# Shaping a minibinder against a DUF6894 protein

The target is a DUF6894 domain-containing protein from Alphaproteobacteria: MPHYHFNVHDGASTLDREGMFLADISAARRQAMLLAGALLEADTDKQRDGRPWLMEVTNQAGEALFRLDFKLTTNAFGPSAL

The starting design is a 69-residue minibinder: LKKKIDEEKAKALGPEVYEVYRDAEEVRSVFMKKRPDKRLTFSLRLRDKPNRVLTFEIEKDGVYILSAN

Backbone model:
Amino acid sequence: MPHYHFNVHDGASTLDREGMFLADISAARRQAMLLAGALLEADTDKQRDGRPWLMEVTNQAGEALFRLDFKLTTNAFGPSAL
Amino acid sequence: LKKKIDEEKAKALGPEVYEVYRDAEEVRSVFMKKRPDKRLTFSLRLRDKPNRVLTFEIEKDGVYILSAN
Repeated sequence: MPHYHFNVHDGASTLDREGMFLADISAARRQAMLLAGALLEADTDKQRDGRPWLMEVTNQAGEALFRLDFKLTTNAFGPSAL
Repeated sequence: LKKKIDEEKAKALGPEVYEVYRDAEEVRSVFMKKRPDKRLTFSLRLRDKPNRVLTFEIEKDGVYILSAN
């Protein structure tokens, strides 16, 4: 089963040293998108509306397989956001 | 201009776009139903068209494609 690393860059680089064993590159893309969603869910103090993040997915040898740019945007706030 | 997509529209755009759409819908179902004020935007290069960037937007209400260059 191939081994993928999910490295995140948001101004600073966070390298994924542990990685994940996944069936193929389609599974790795799904995992990358789920991880991006998890970052949204976890980051109340780190939310950076409109600031792009980069996830670079590599194989075990460190070769870049694909990149995923993602960003979080908050739609119009309710009354308490004034 | 962004356009809401469904399974049929995604299939019409090609097999790689369809794969990304299915993954985007999974993200939506797991993370976005409790996050009505959030919008997650993805941009990636397609493997079959590496000179083009595809941009998807995921909201509680659905998945959207934004125009790509």

The site has two parts. One is a helical face of the target, running from Arg29 and Arg30 across hydrophobic Met33 and Leu34 to Glu41. The binder's second helix lies against it, offering Glu19, Asp23 and Glu26 to the arginines, and Val27 and Phe31 to the surface beyond. The other is an exposed strand, where target Asp69, Lys71 and Thr73 make backbone hydrogen bonds with the binder's first strand. Binder Phe42 reaches between the two parts.

All structures and changes in binding here come from computation, and none has been checked by experiment. Each mutant is built on and compared with the baseline, the best design so far.

## Asp23→Gln and Phe31→Arg

Could Asp23→Gln with Phe31→Arg weaken the interaction? Unlikely; predicted binding stays similar, and the baseline is unchanged.

Both mutations sit in the binder's second helix. Asp23 forms salt bridges with target Arg29 and Arg30, whereas neutral Gln23 hydrogen-bonds to target Ser26 and Arg29. Arg31 gives up the phenylalanine's contact with target Leu34 but forms a salt bridge with target Glu41. These exchanges may each be harmless, or they may cancel.

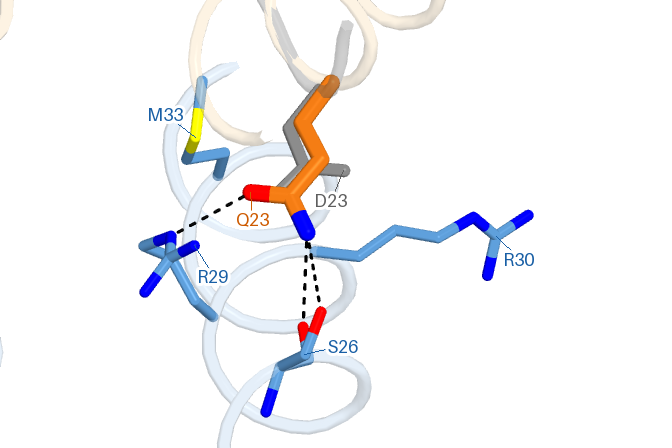
Asp23→Gln beside target Ser26, Arg29, Arg30 and Met33, with the old side chain gray, the new one orange and target residues blue. Here and below, any dashes link polar atoms that lie close in one sampled model; the description keeps to bonds found in a majority of the models.

## Arg47→Lys and Glu59→Asp

Do Arg47→Lys and Glu59→Asp make this a better binder? No, it is predicted to be no different, and neither is kept.

Arg47, in a binder loop, lies near target Arg29, another positive charge. Lys47 instead rests against target Leu65 and bonds to its backbone, while binder Arg45 pairs with target Arg67. Binder position 59, in the second strand, makes no lasting contact either way. The longer strand pairing looks attractive, yet brings no net gain.

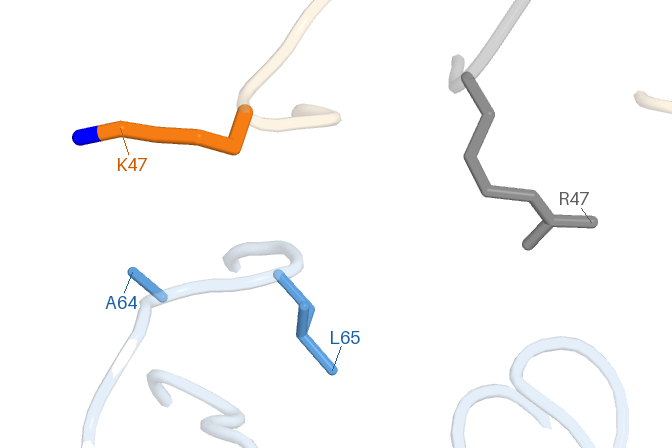
Arg47→Lys near target Ala64 and Leu65, with the old binder laid onto the new pose.

## Phe42→Leu and Leu44→Ala

A quick check on Phe42→Leu with Leu44→Ala: gain, loss, or wash? A large predicted loss, so the baseline stands.

From the binder's first strand, Phe42 touches target Met33, Ala36, Leu68 and Phe70; leucine no longer reaches Ala36. Binder Leu44 rests on target Leu68, which alanine only grazes. Shrinking both side chains probably leaves the hydrophobic centre underfilled, though we cannot divide the cost between them.

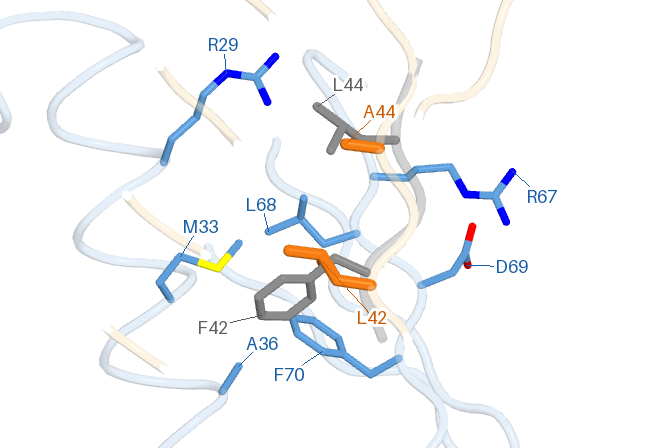
Phe42→Leu and Leu44→Ala among target Met33, Ala36, Arg67, Leu68 and Phe70.

## Leu40→Ile

Would ordering Leu40→Ile give us a better binder than we have now? Yes, a better one is predicted, and this mutant becomes the baseline.

This strand residue touches the target's own Leu40 both before and after. Elsewhere, binder Phe56 gains contact with target Met33, while binder Phe31 leaves target Leu34 and binder Arg35 loses its salt bridge to target Glu41. Isoleucine branches at its beta carbon, which generally suits strands, so it may steady the backbone while adjusting the packing.

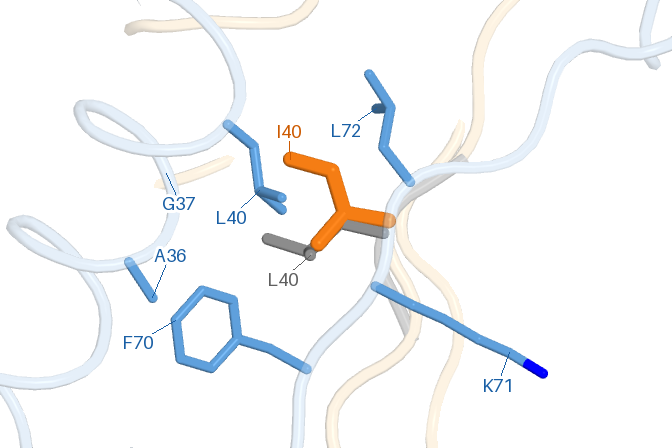
Binder Leu40→Ile among target Ala36, Gly37, Leu40, Phe70 and Leu72.

## Arg39→Trp

Is Arg39→Trp affinity-enhancing, affinity-reducing, or affinity-neutral? Affinity-reducing, by prediction, so it is dropped.

Both residues pair with the backbone of target Thr73. Tryptophan adds contact with target Pro79 but lacks arginine's hydrogen bond to target Asn75, and neighbouring binder Lys38 loses its bond to target Thr74. A bulky ring may disturb this polar end of the strand.

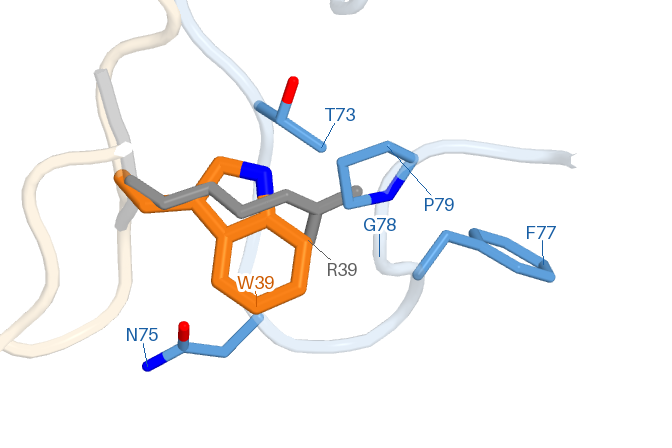
Arg39→Trp beside target Thr73, Asn75 and Pro79.

## Ala24→Pro and Phe31→Asn

Could Ala24→Pro with Phe31→Asn weaken the interaction? Yes, it is expected to weaken it greatly, and neither is kept.

In the baseline, Ala24 just brushes target Met33, and Phe31 covers target Gly37 and Glu41. The mutant cannot be placed reliably on the target, so we have no new contacts to read. Proline tends to break helices, and asparagine lacks a broad hydrophobic face; either or both could be responsible.

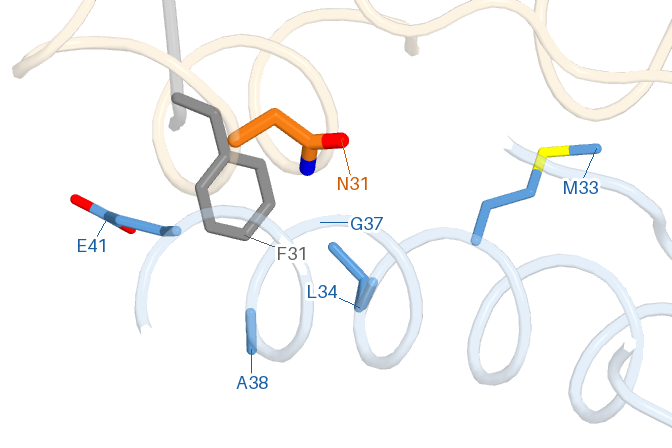
Phe31→Asn with target Met33, Leu34, Gly37, Ala38 and Glu41.

## Arg39→Ala

Does Arg39→Ala improve the binder? No, its computed binding is about the same, and arginine stays.

Alanine preserves the backbone pairing with target Thr73, although target Asn75 loses its bonds to binder positions 39 and 37. The arginine side chain therefore seems dispensable, suggesting that tryptophan's cost comes from what it introduces.

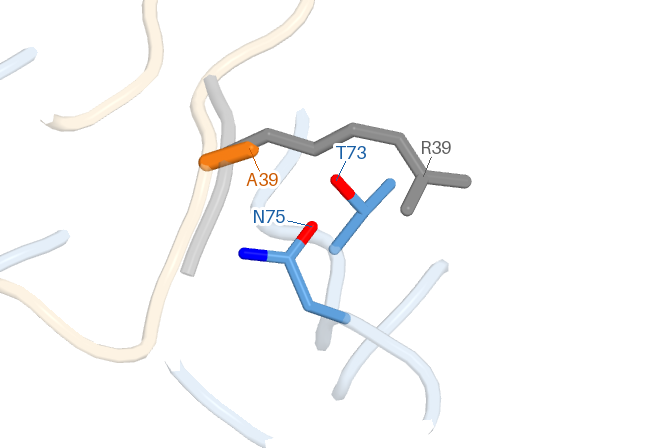
Arg39→Ala beside target Thr73 and Asn75.

## Arg39→Lys

And Arg39→Lys: gain, loss, or wash? A predicted wash, leaving the baseline as it is.

Lysine lies against target Thr73 and keeps the backbone bond, without arginine's hydrogen bond to target Asn75. Once more, that side-chain bond appears to be worth little.

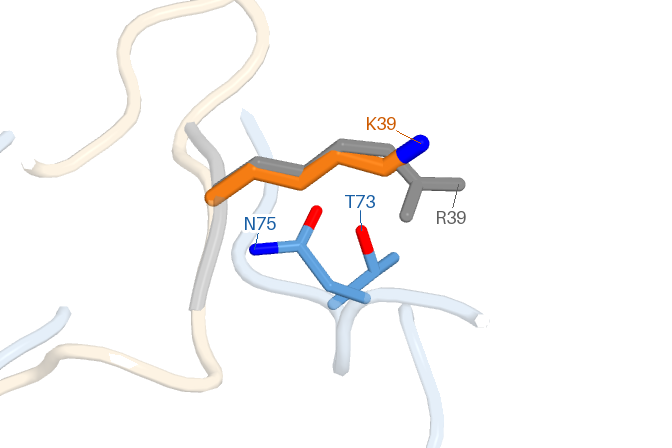
Arg39→Lys beside target Thr73 and Asn75.

## Thr41→Ser

Would ordering Thr41→Ser get us a better binder? No, the prediction is an equivalent one, so threonine remains.

Serine retains both the backbone pairing and the packing with target Lys71. Nearby, target Met33 exchanges contact with binder Phe56 for binder Val20. Threonine's extra methyl group seems unnecessary at this strand position.

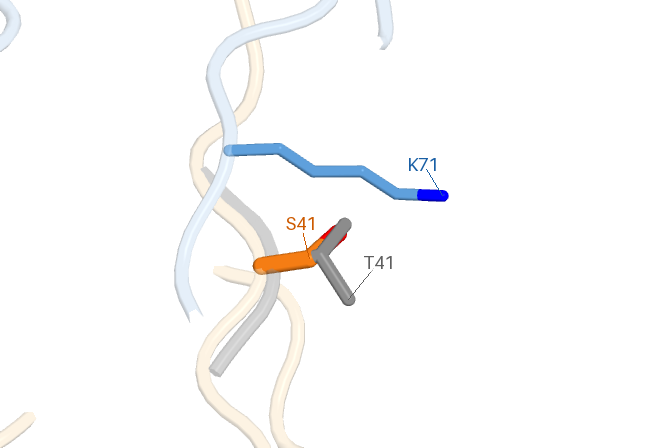
Thr41→Ser against target Lys71.

## Thr41→Trp

Where does Thr41→Trp belong: enhancing, reducing, or neutral? It sharply reduces predicted affinity and is set aside.

The backbone bond to target Lys71 disappears, the ring settles against target Thr73, Gly78 and Pro79, and the binder shifts. Binder Asp37 also loses its pairing with target Asn75. Since serine is tolerated, the likely trouble is bulk that disrupts the strand pairing.

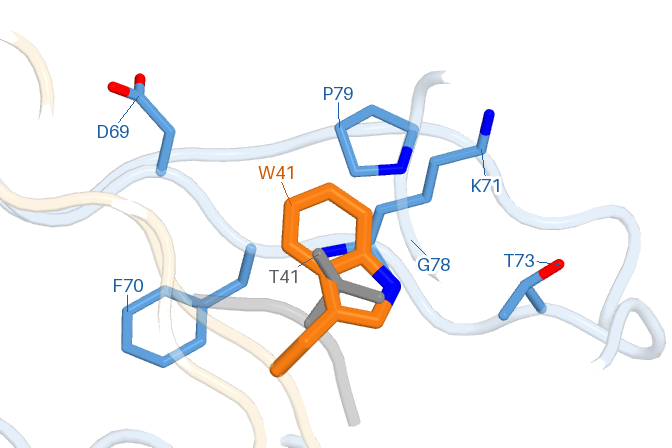
Thr41→Trp with target Lys71, Thr73, Gly78 and Pro79.

## Asp37→Phe and Phe42→Tyr

Could Asp37→Phe with Phe42→Tyr loosen the complex? Unlikely; modelled binding stays similar, and the baseline holds.

In the loop before the binder's first strand, Phe37 trades a backbone bond with target Asn75 for packing against target Glu41 and Leu72. Tyr42 keeps all of phenylalanine's hydrophobic partners and adds a hydrogen bond to the backbone of target Met33. Either ring seems to fit there, though the paired mutations could mask each other.

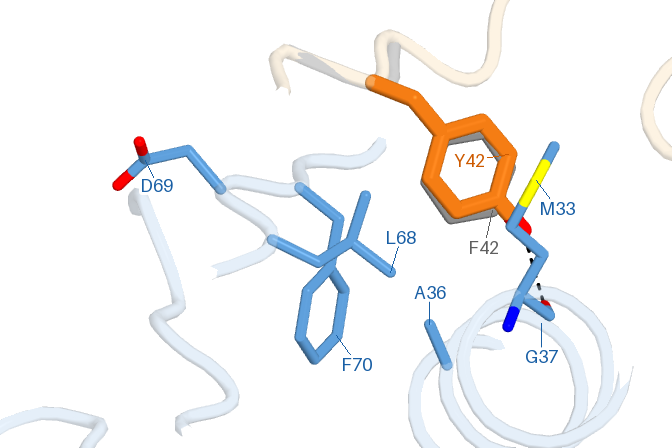
Phe42→Tyr among target Met33, Ala36, Leu68 and Phe70.

## Glu26→Asp and Ser43→Arg

Do Glu26→Asp and Ser43→Arg make a better binder? Yes, they are predicted to, and both join Ile40 in the baseline.

On the helix, the shorter Asp26 keeps the salt bridge with target Arg30 but no longer touches target Leu34. On the strand, Ser43 offers target Asp69 only a backbone bond, to which Arg43 adds packing and a salt bridge. That charge pair is a plausible contributor, but neither mutation is tested alone.

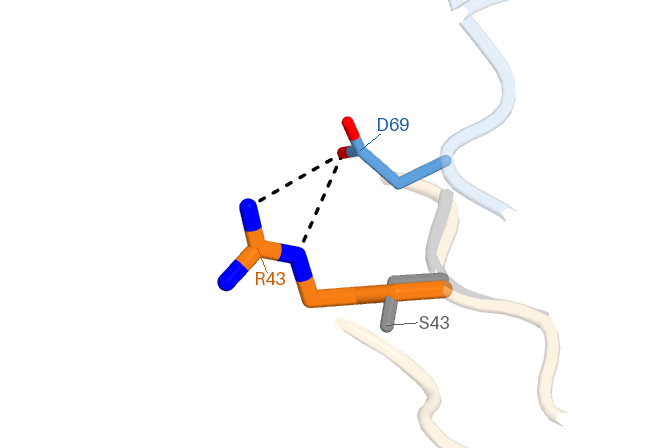
Ser43→Arg beside target Asp69.

## Arg47→Lys

Now Arg47→Lys by itself: gain, loss, or wash? A predicted loss, so arginine stays.

In this baseline, Arg47 leans on target Ile25, although it is still close to target Arg29. Lysine holds no stable contact. The packing may outweigh the repulsion. The starting design lacks that Ile25 contact, which could explain why the same mutation, alongside Glu59→Asp, costs nothing there.

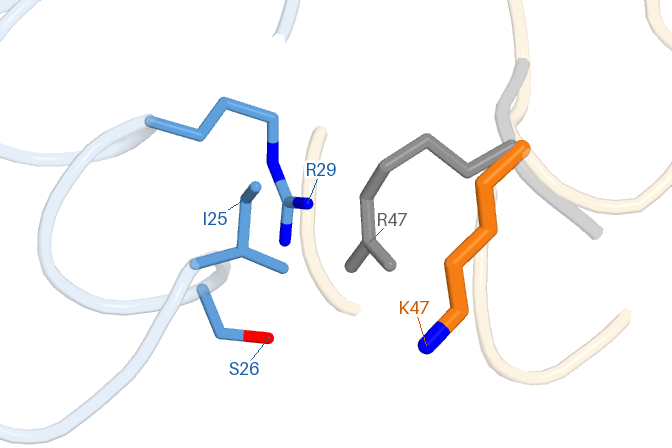
Arg47→Lys near target Ile25, Ser26 and Arg29.

## Asp37→Asn

Would ordering Asp37→Asn give us something better? No, a worse binder is expected, and aspartate is retained.

The backbone bond to target Asn75 survives, and binder Arg39 gains contact with that residue. Far away, binder Arg47 parts from target Ile25 and Arg29. The local contacts do not explain the loss, and the earlier mutant containing Phe37 argues against a strict need for negative charge.

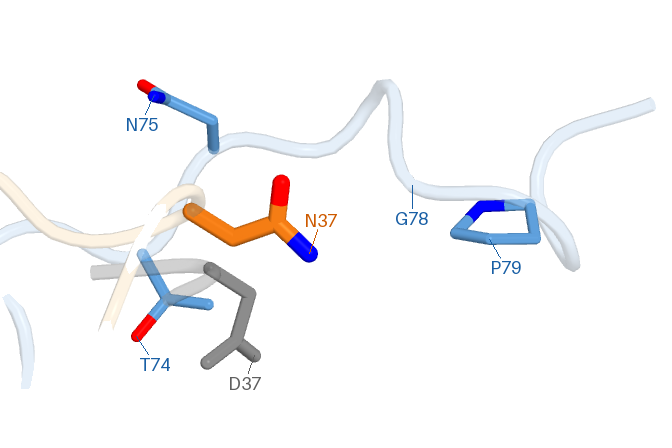
Asp37→Asn near target Thr74, Asn75, Gly78 and Pro79.

## Lys34→Arg

How should we classify Lys34→Arg: enhancing, reducing, or neutral? It reduces computed affinity and is not carried forward.

At the end of the binder's second helix, Lys34 rests against target Glu41, and arginine turns this into a salt bridge. However, binder Arg35 loses its hydrogen bond to that glutamate's backbone, and binder Asp26 loses its bridge to target Arg30. The new pairing may cost more than it supplies.

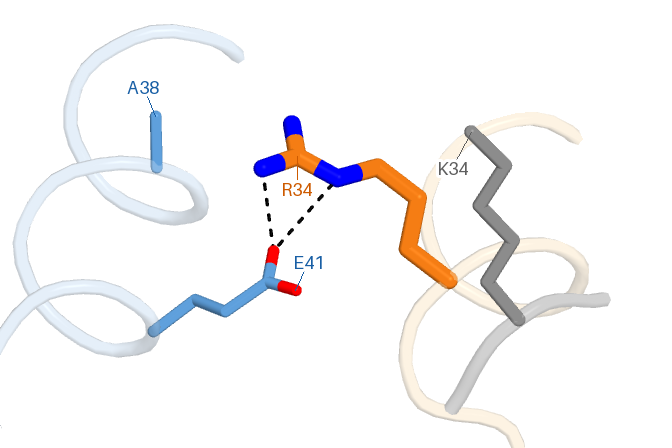
Lys34→Arg near target Ala38 and Glu41, with the old binder laid onto the new pose.

## Lys34→Arg and Ile40→Leu

Could Lys34→Arg with Ile40→Leu weaken the interaction? Yes, predicted binding falls, and the baseline stands.

Arg34 again bridges to target Glu41 while binder Arg35 loses its hydrogen bond there. The restored leucine touches target Leu72 in place of target Leu40. The result agrees with the single mutants, which favor lysine at 34 and isoleucine at 40.

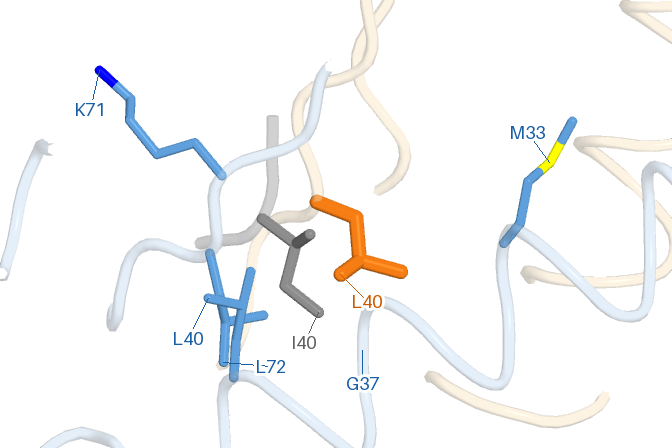
Binder Ile40→Leu among target Met33, Gly37, Leu40, Lys71 and Leu72.

## The resulting design

The best design carries Glu26→Asp, Leu40→Ile and Ser43→Arg: LKKKIDEEKAKALGPEVYEVYRDAEDVRSVFMKKRPDKRITFRLRLRDKPNRVLTFEIEKDGVYILSAN

It is predicted to bind far better than the starting design, with a confidently modelled interface.

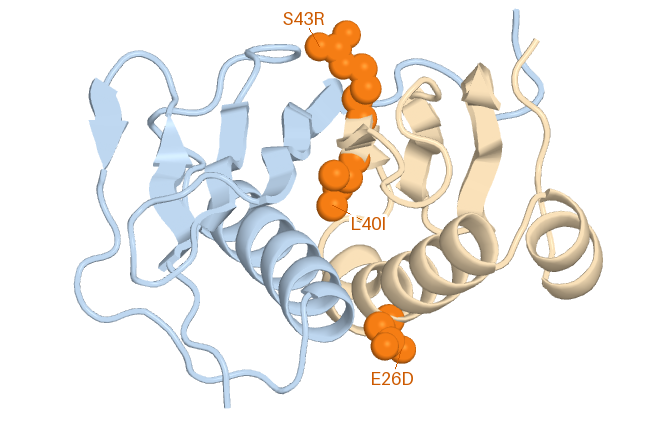
The final complex, with the target pale blue, the binder pale orange, and the side chains of Asp26, Ile40 and Arg43 as orange spheres.

## What does this target want?

The predictions favor a binder strand paired with the target's backbone through positions 39, 41 and 43, supported by hydrophobic side chains: isoleucine at 40, an aromatic ring at 42 and leucine at 44. Position 41 suits small threonine or serine, while 39 accepts arginine, lysine or alanine. Arg43, facing target Asp69, is favored together with Asp26.

On the binder's helix, the best model sets acids at 16, 19, 23 and 26 against target Arg29 and Arg30, with binder Val27 and Phe31 covering the adjoining surface. At the margins, the predictions prefer binder Lys34 to arginine, Asp37 to asparagine and, in the final setting, Arg47 to lysine, so even conservative swaps deserve caution.

They disfavor tryptophan at 39 or 41, shrinking 42 and 44 together, and combining proline at 24 with asparagine at 31. A new contact, even a salt bridge, has to be weighed against those it displaces.